The target was an HxlR-family DNA-binding transcriptional regulator from Actinomycetes, or possibly one domain of it. The starting binder was an 84-residue helical miniprotein that had no reliable placement on the target. Nothing here was measured: every structure and outcome is a prediction.

Target: MTRQALERLAAKWRVLLIYSLLAGPRRPAELRRRVPGITQKMLTETLRGMEADGLVERRVLKQAAPQHVEYELTALGLTLEEPLAAICKWASVNH

Starting binder: MISEDFIGELASVFRQYASKIRNVVENGGDDMDEQIERLIREFKREIRSVLRDYNYPNPDILLDLYDDLLDMYLEVVRARRAAA

Predicted starting complex, target first:
Amino acid sequence: MTRQALERLAAKWRVLLIYSLLAGPRRPAELRRRVPGITQKMLTETLRGMEADGLVERRVLKQAAPQHVEYELTALGLTLEEPLAAICKWASVNH
Amino acid sequence: MISEDFIGELASVFRQYASKIRNVVENGGDDMDEQIERLIREFKREIRSVLRDYNYPNPDILLDLYDDLLDMYLEVVRARRAAA
Repeated sequence: MTRQALERLAAKWRVLLIYSLLAGPRRPAELRRRVPGITQKMLTETLRGMEADGLVERRVLKQAAPQHVEYELTALGLTLEEPLAAICKWASVNH
Repeated sequence: MISEDFIGELASVFRQYASKIRNVVENGGDDMDEQIERLIREFKREIRSVLRDYNYPNPDILLDLYDDLLDMYLEVVRARRAAA
């Protein structure tokens, strides 16, 4: 797999994760179920990159083990809501 | 500052250029690739203009996201054309 292909795949995970977070905060396990095919490693790496870029915020709801962590879109991440809805309306991935 | 007007303008630019790109792909011609390249450049310019007008502090991040969205839309439209 070329570097260019890896970069495009990483970009797809960001968009799909933003889409999954539009309804509100979600735990990593919920995000993994909503984005089929993403590995735990890719999920963790993608979420950390999105956090560093200011697209999501990580919230630790319980510090004691096991930690209770959720991710939530920032205002920046929420700007994608309407274009994602338009893509879903225009593109029928099922046909 | 993130406002409904800001979000609406970004979404409006995306919708406009998504429609233009779809029309180029569906109506195809000898210069289809050139037309698509021009539309992508115009799209980026328009998104950057909205980011400037609202003085958004990290414009490259949003520009990259909207570029990715248009690329995904283009891929979907091309796939449907090839299946036709």

## Mutant 1: Ile61→Lys and Leu62→Phe

With Ile61→Lys and Leu62→Phe in the binder's third helix, computed binding went down. Neither this mutant nor the starting design docked convincingly, so no contacts explained the difference.

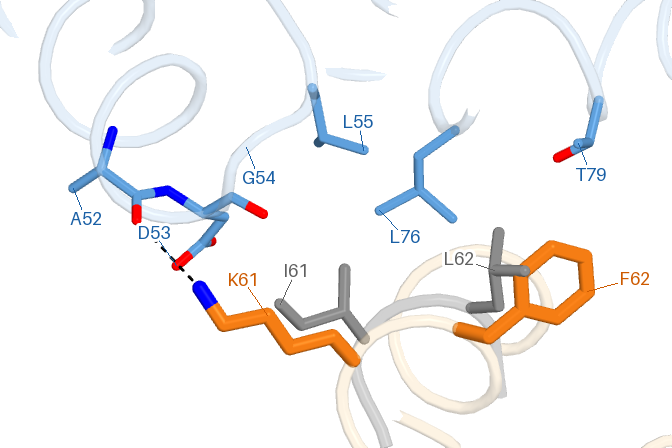
Ile61→Lys and Leu62→Phe near target Asp53, Leu55 and Leu76, with old side chains in gray, new ones in orange and target residues in blue. Here and below, any dashes link polar atoms that lie close in one sampled model; only those that persist from model to model count as bonds in the text.

## Mutant 2: Arg15→Trp

Arg15→Trp, in the first helix, was also predicted to bind worse. Its placement remained uncertain, and the starting design stayed the incumbent.

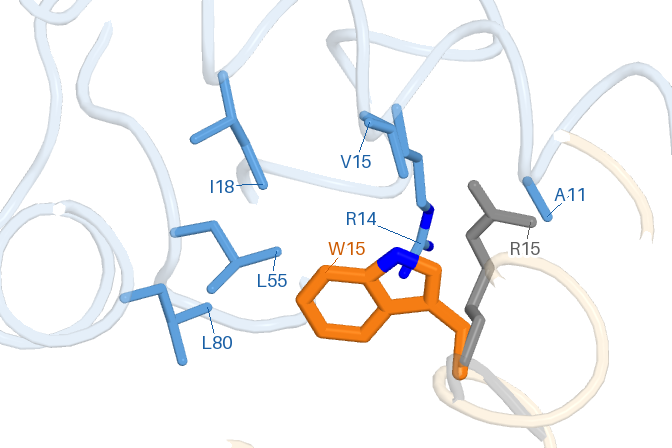
Arg15→Trp near target Arg14, Val15 and Ile18, with the old binder superposed on the new pose.

## Mutant 3: Tyr73→His

Tyr73→His, in the third helix, improved the modelled interface. The binder now had a well-defined pose, with His73 against target Ile87 and Trp90. The smaller ring may have fitted where tyrosine could not. This became the incumbent.

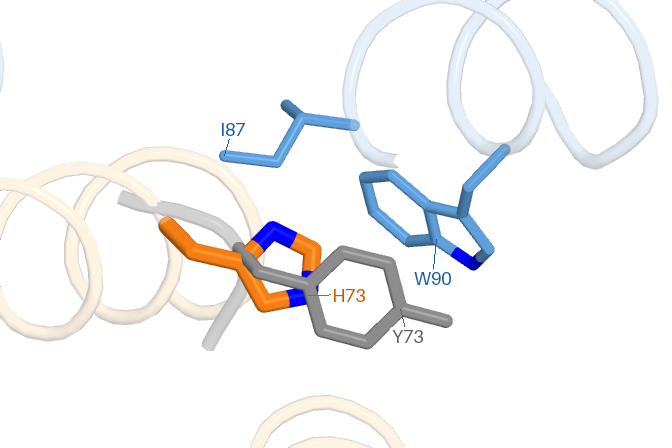
Tyr73→His beside target Ile87 and Trp90.

## Mutant 4: Ile2→Lys and Met72→Trp

Together, Ile2→Lys and Met72→Trp were computed to be unfavorable. Ile2, near the binder's N-terminus, had rested on target Ala75, Leu76 and Thr79, and third-helix Met72 on target Val15 and Leu16. The pose became uncertain, which could reflect the new charge, the added bulk or both.

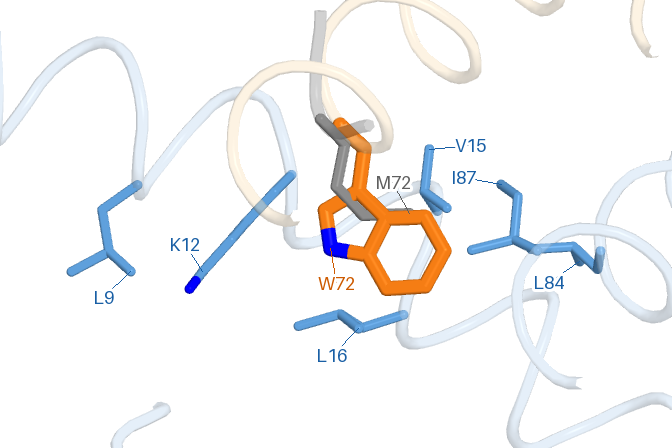
Met72→Trp near target Lys12, Val15 and Leu16.

## Mutant 5: Phe14→Leu and Met72→Glu

Computed binding fell sharply with Phe14→Leu and Met72→Glu, and the binder no longer docked reliably. Phe14, in the first helix, had covered target Pro83 and Ile87. Leucine offers less surface, and glutamate is a poor partner for Met72's hydrophobic neighbors, but the effects could not be separated.

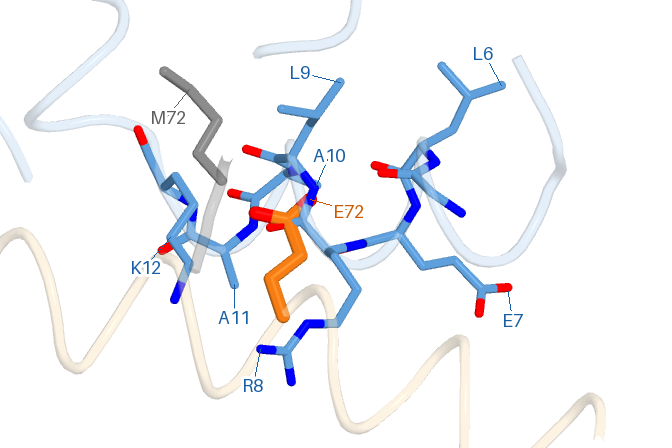
Met72→Glu, superposed on the earlier pose, near target Arg8, Ala11 and Lys12.

## Mutant 6: Phe14→Leu and Val77→Ile

Pairing Phe14→Leu with Val77→Ile was predicted to destabilize the complex severely, again leaving no clear pose. Val77, in the third helix, had lain against target Trp90. Phe14→Leu was common to both large drops, which made it a suspect, though it was never tested alone.

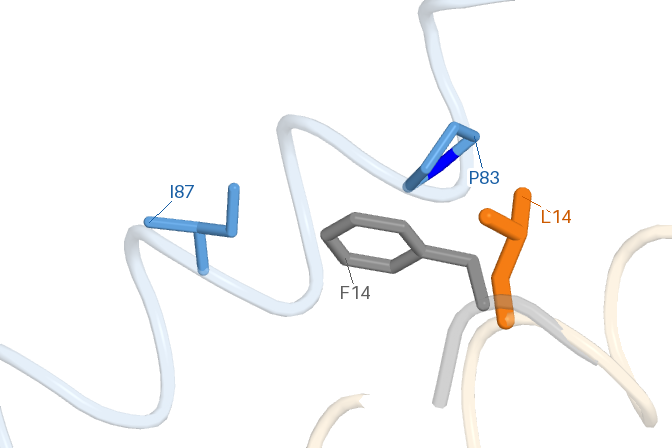
Phe14→Leu, superposed on the earlier pose, beside target Pro83 and Ile87.

## Mutant 7: His73→Phe

The modelled interface deteriorated with His73→Phe. Phenylalanine still met target Ile87 and Trp90, while binder Leu69 reached target Val15 and binder Glu75 paired with target Lys12. However, binder Arg15 left target Ala86, and binder Arg80 lost its hydrogen bond to the target's Ala91 backbone. Histidine had now outperformed both tyrosine and phenylalanine, suggesting a preference for the smaller ring.

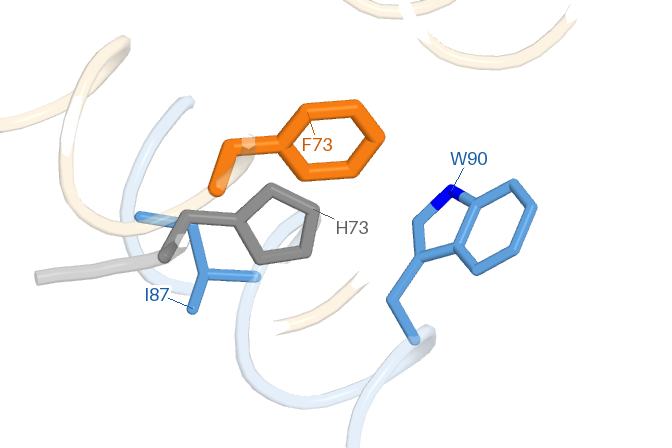
His73→Phe beside target Ile87 and Trp90.

## Mutant 8: Val77→Met

Val77→Met was predicted to bind much worse. Valine had sat against target Trp90, whereas methionine left the binder without a settled position. The longer chain probably lacked room.

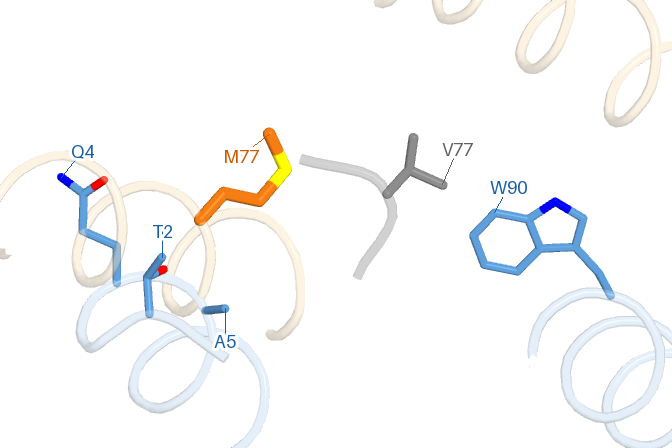
Val77→Met, superposed on the earlier pose, near target Thr2, Gln4, Ala5 and Trp90.

## Mutant 9: Val77→Phe

Val77→Phe was computed to be strongly unfavorable too, with no dependable pose. An aromatic ring might seem a natural partner for target Trp90, but every enlargement tried here accompanied a large drop, consistent with a tight space. The incumbent still carried only Tyr73→His.

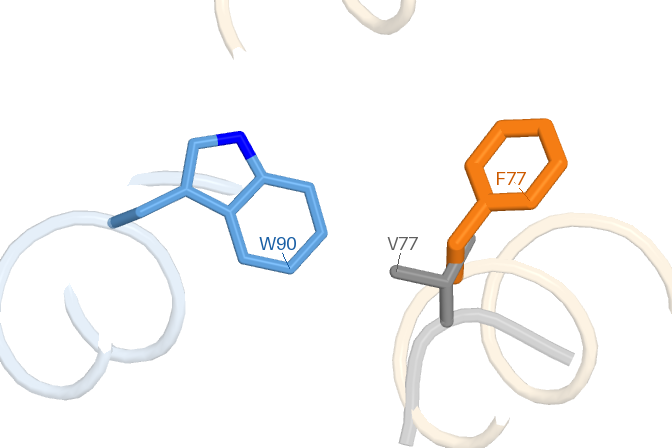
Val77→Phe beside target Trp90.

## Mutant 10: Ile61→Val and Arg80→Val

Computed binding went up with Ile61→Val and Arg80→Val, at opposite ends of the third helix. Val61 kept isoleucine's contacts with target Asp53 and Leu55. Val80 gave up arginine's hydrogen bonds to the target backbone at Ala91 and Asn94, and lay against Trp90, Asn94 and His95. Binder Glu75 gained a salt bridge to target Lys12, while binder Arg15 left target Ala86. Shorter side chains may have let the helix settle, though neither could be credited alone. Both were carried forward.

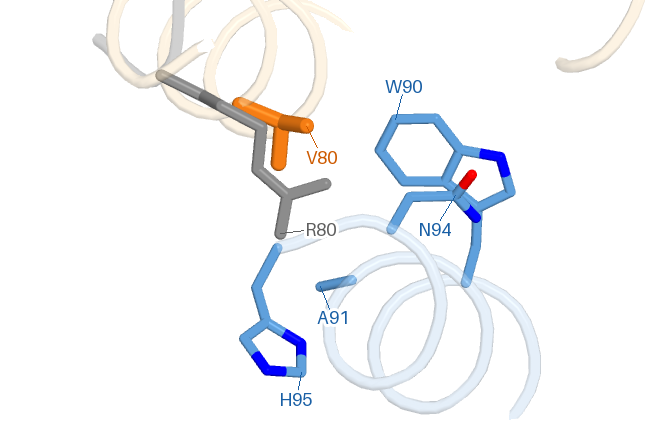
Arg80→Val among target Trp90, Ala91, Asn94 and His95.

## Mutant 11: Ile7→Arg and Tyr56→Ala

Ile7→Arg with Tyr56→Ala improved the modelled interface greatly. In the first helix, Ile7 had touched only target Thr79. Arg7 packed along Leu78 and Thr79, hydrogen-bonded to the Leu78 backbone and formed salt bridges with Glu81 and Glu82, a good chemical match for that acidic patch.

Loop residue Ala56 lost tyrosine's contact with target Leu76, but binder Asn58 took up that surface and hydrogen-bonded to the target's Asp53 backbone. Binder Leu65 also reached target Arg14. Binder Arg15, Asp68 and Val76 lost contacts with target Glu82, Ala11 and Trp90, respectively. The pair shared the credit and entered the incumbent.

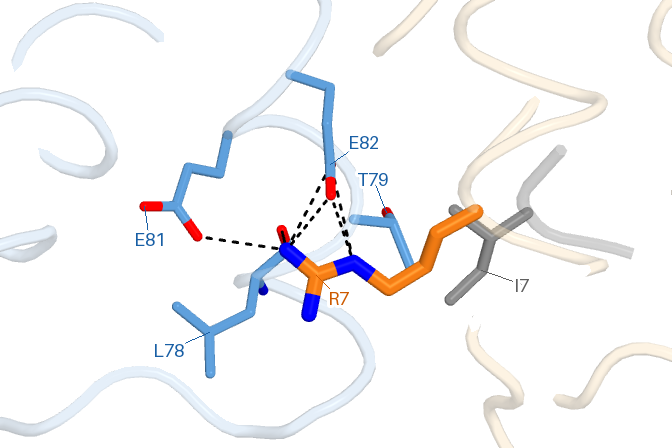
Ile7→Arg beside target Leu78, Thr79, Glu81 and Glu82.

## Mutant 12: Arg7→Gln and Asn58→Glu

Arg7→Gln and Asn58→Glu were predicted to destabilize the complex. Gln7 merely grazed target Thr79 and Glu82, without arginine's salt bridges or backbone bond. Glu58 stayed on target Leu76 but lost the bond to Asp53. Binder Arg15 regained target Glu82 and binder Met72 met target Leu16, apparently too little to compensate.

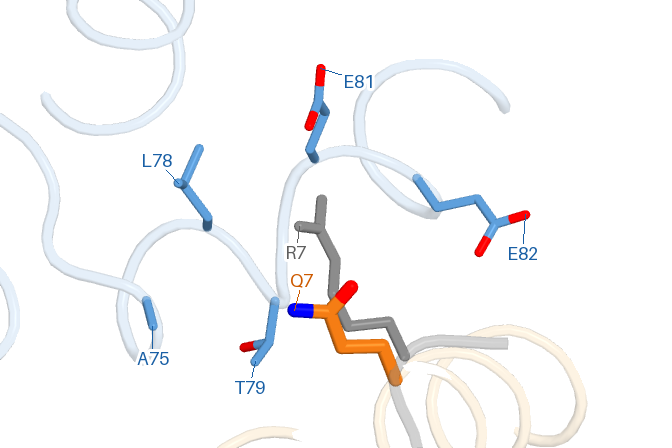
Arg7→Gln near target Thr79, Glu81 and Glu82.

## Mutant 13: Ser49→Ala

Ser49→Ala left computed binding essentially unchanged. Neither residue at this second-helix position made lasting contact with the target. Elsewhere, binder Asp68 gained target Ala11 and binder Glu75 lost its salt bridge to target Lys12. The incumbent kept serine.

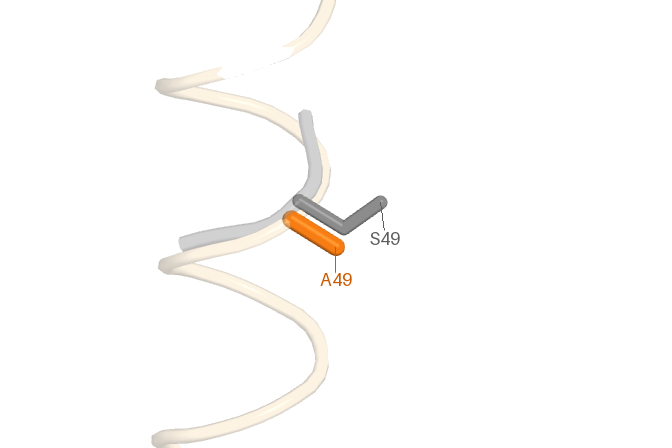
Ser49→Ala, with no target residue close enough to be drawn.

## Mutant 14: Leu65→Arg

Leu65→Arg was predicted to bind far worse. This third-helix leucine had nestled among target Arg14, Ile18, Leu55 and Leu80, and without it the pose became uncertain. Putting a positive charge into a largely hydrophobic pocket beside another arginine was the likely cost.

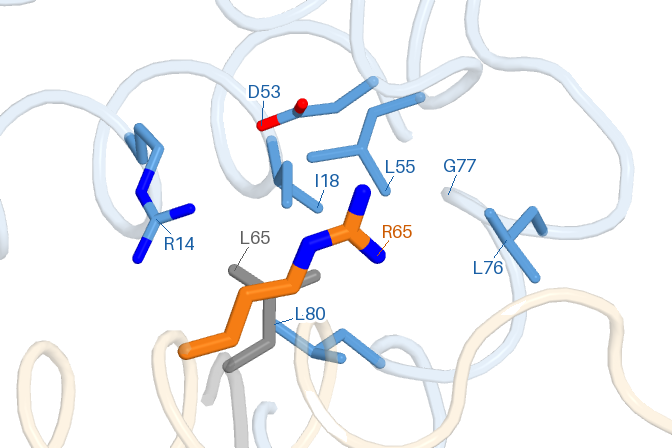
Leu65→Arg, superposed on the earlier pose, among target Arg14, Ile18, Leu55 and Leu80.

## Mutant 15: Leu65→Phe

With Leu65→Phe, the modelled interface deteriorated, though less severely. The ring kept target Ile18 and Leu80 but exchanged Arg14 and Leu55 for Val15 and Leu84. Binder Asp68 and Val76 gained contacts, while Arg7's packing on target Leu78, Tyr66's bond to the target's Thr79 backbone and the Glu75 salt bridge disappeared. The pocket seemed to select for shape as well as hydrophobicity.

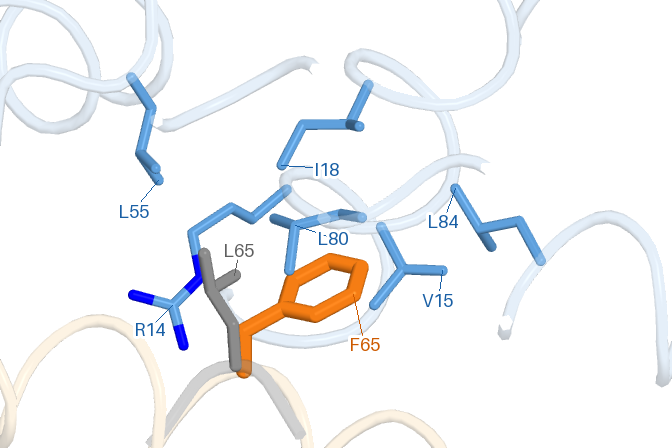
Leu65→Phe among target Val15, Ile18, Leu80 and Leu84.

## Mutant 16: Ile2→Glu

Ile2→Glu lowered computed binding. Isoleucine had rested on target Ala75 and Thr79, whereas glutamate found no steady partner. As the earlier lysine had hinted, this spot appeared to prefer a nonpolar side chain.

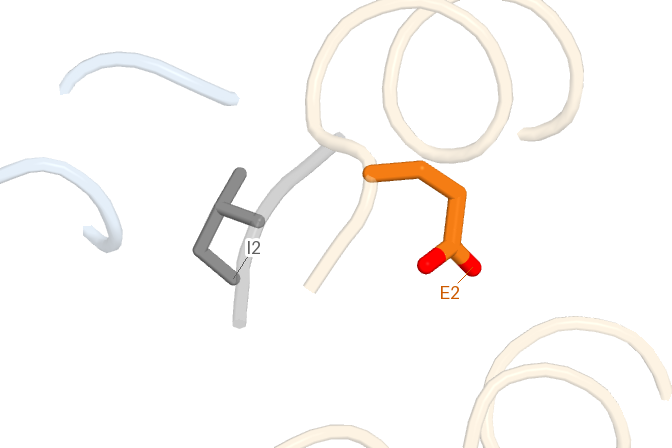
Ile2→Glu, with the old binder superposed on the new pose and no target residue close enough to be drawn.

## Mutant 17: Asp68→Ile

Asp68→Ile, in the third helix, was predicted to stabilize the complex. Aspartate's salt bridge to target Arg14 gave way to packing against Arg8, Ala11 and Lys12, and binder Val80 picked up target His95. Covering alanine and the aliphatic stems of the basic residues was probably worth more than the ion pair. The mutation was kept.

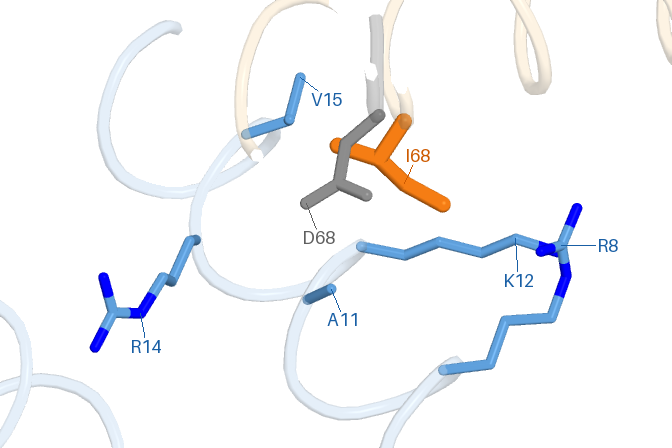
Asp68→Ile near target Arg8, Ala11, Lys12 and Arg14.

## What the target wants

Mutant 17 was the best design, with a confidently modelled interface and far better predicted binding than the start. It carried Ile7→Arg, Tyr56→Ala, Ile61→Val, Asp68→Ile, Tyr73→His and Arg80→Val.

Final binder: MISEDFRGELASVFRQYASKIRNVVENGGDDMDEQIERLIREFKREIRSVLRDYNAPNPDVLLDLYDILLDMHLEVVRAVRAAA

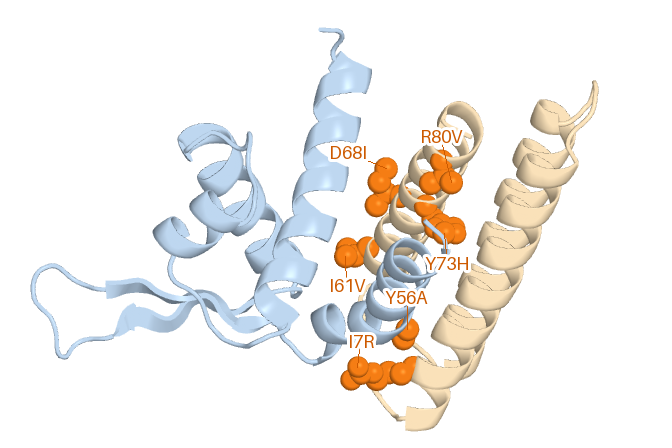
The final complex, with the target in pale blue, the binder in pale orange and side chains differing from the start as orange spheres.

The predictions favored a closely fitted, mostly hydrophobic face along the binder's third helix. They preferred leucine at 65, in the pocket of target Ile18, Leu55 and Leu80, and isoleucine at 68, over target Ala11. Around target Trp90 they favored compact residues: His73, Val77 and, on less direct evidence, Val80. Binder Ile2 added useful nonpolar contact, and Phe14 and Met72 appeared to as well, though neither was changed alone.

The favored polar contacts came from binder Arg7, facing target Glu81 and Glu82, and Asn58, bonding to the target's Asp53 backbone, both supported only by paired mutations. Binder Asp71 and Glu75 also paired with target Arg8 and Lys12, but were never varied. The predictions argued against charge at binder positions 2 and 65, larger side chains at 65, 73 and 77, and preserving a salt bridge at 68 at the expense of packing.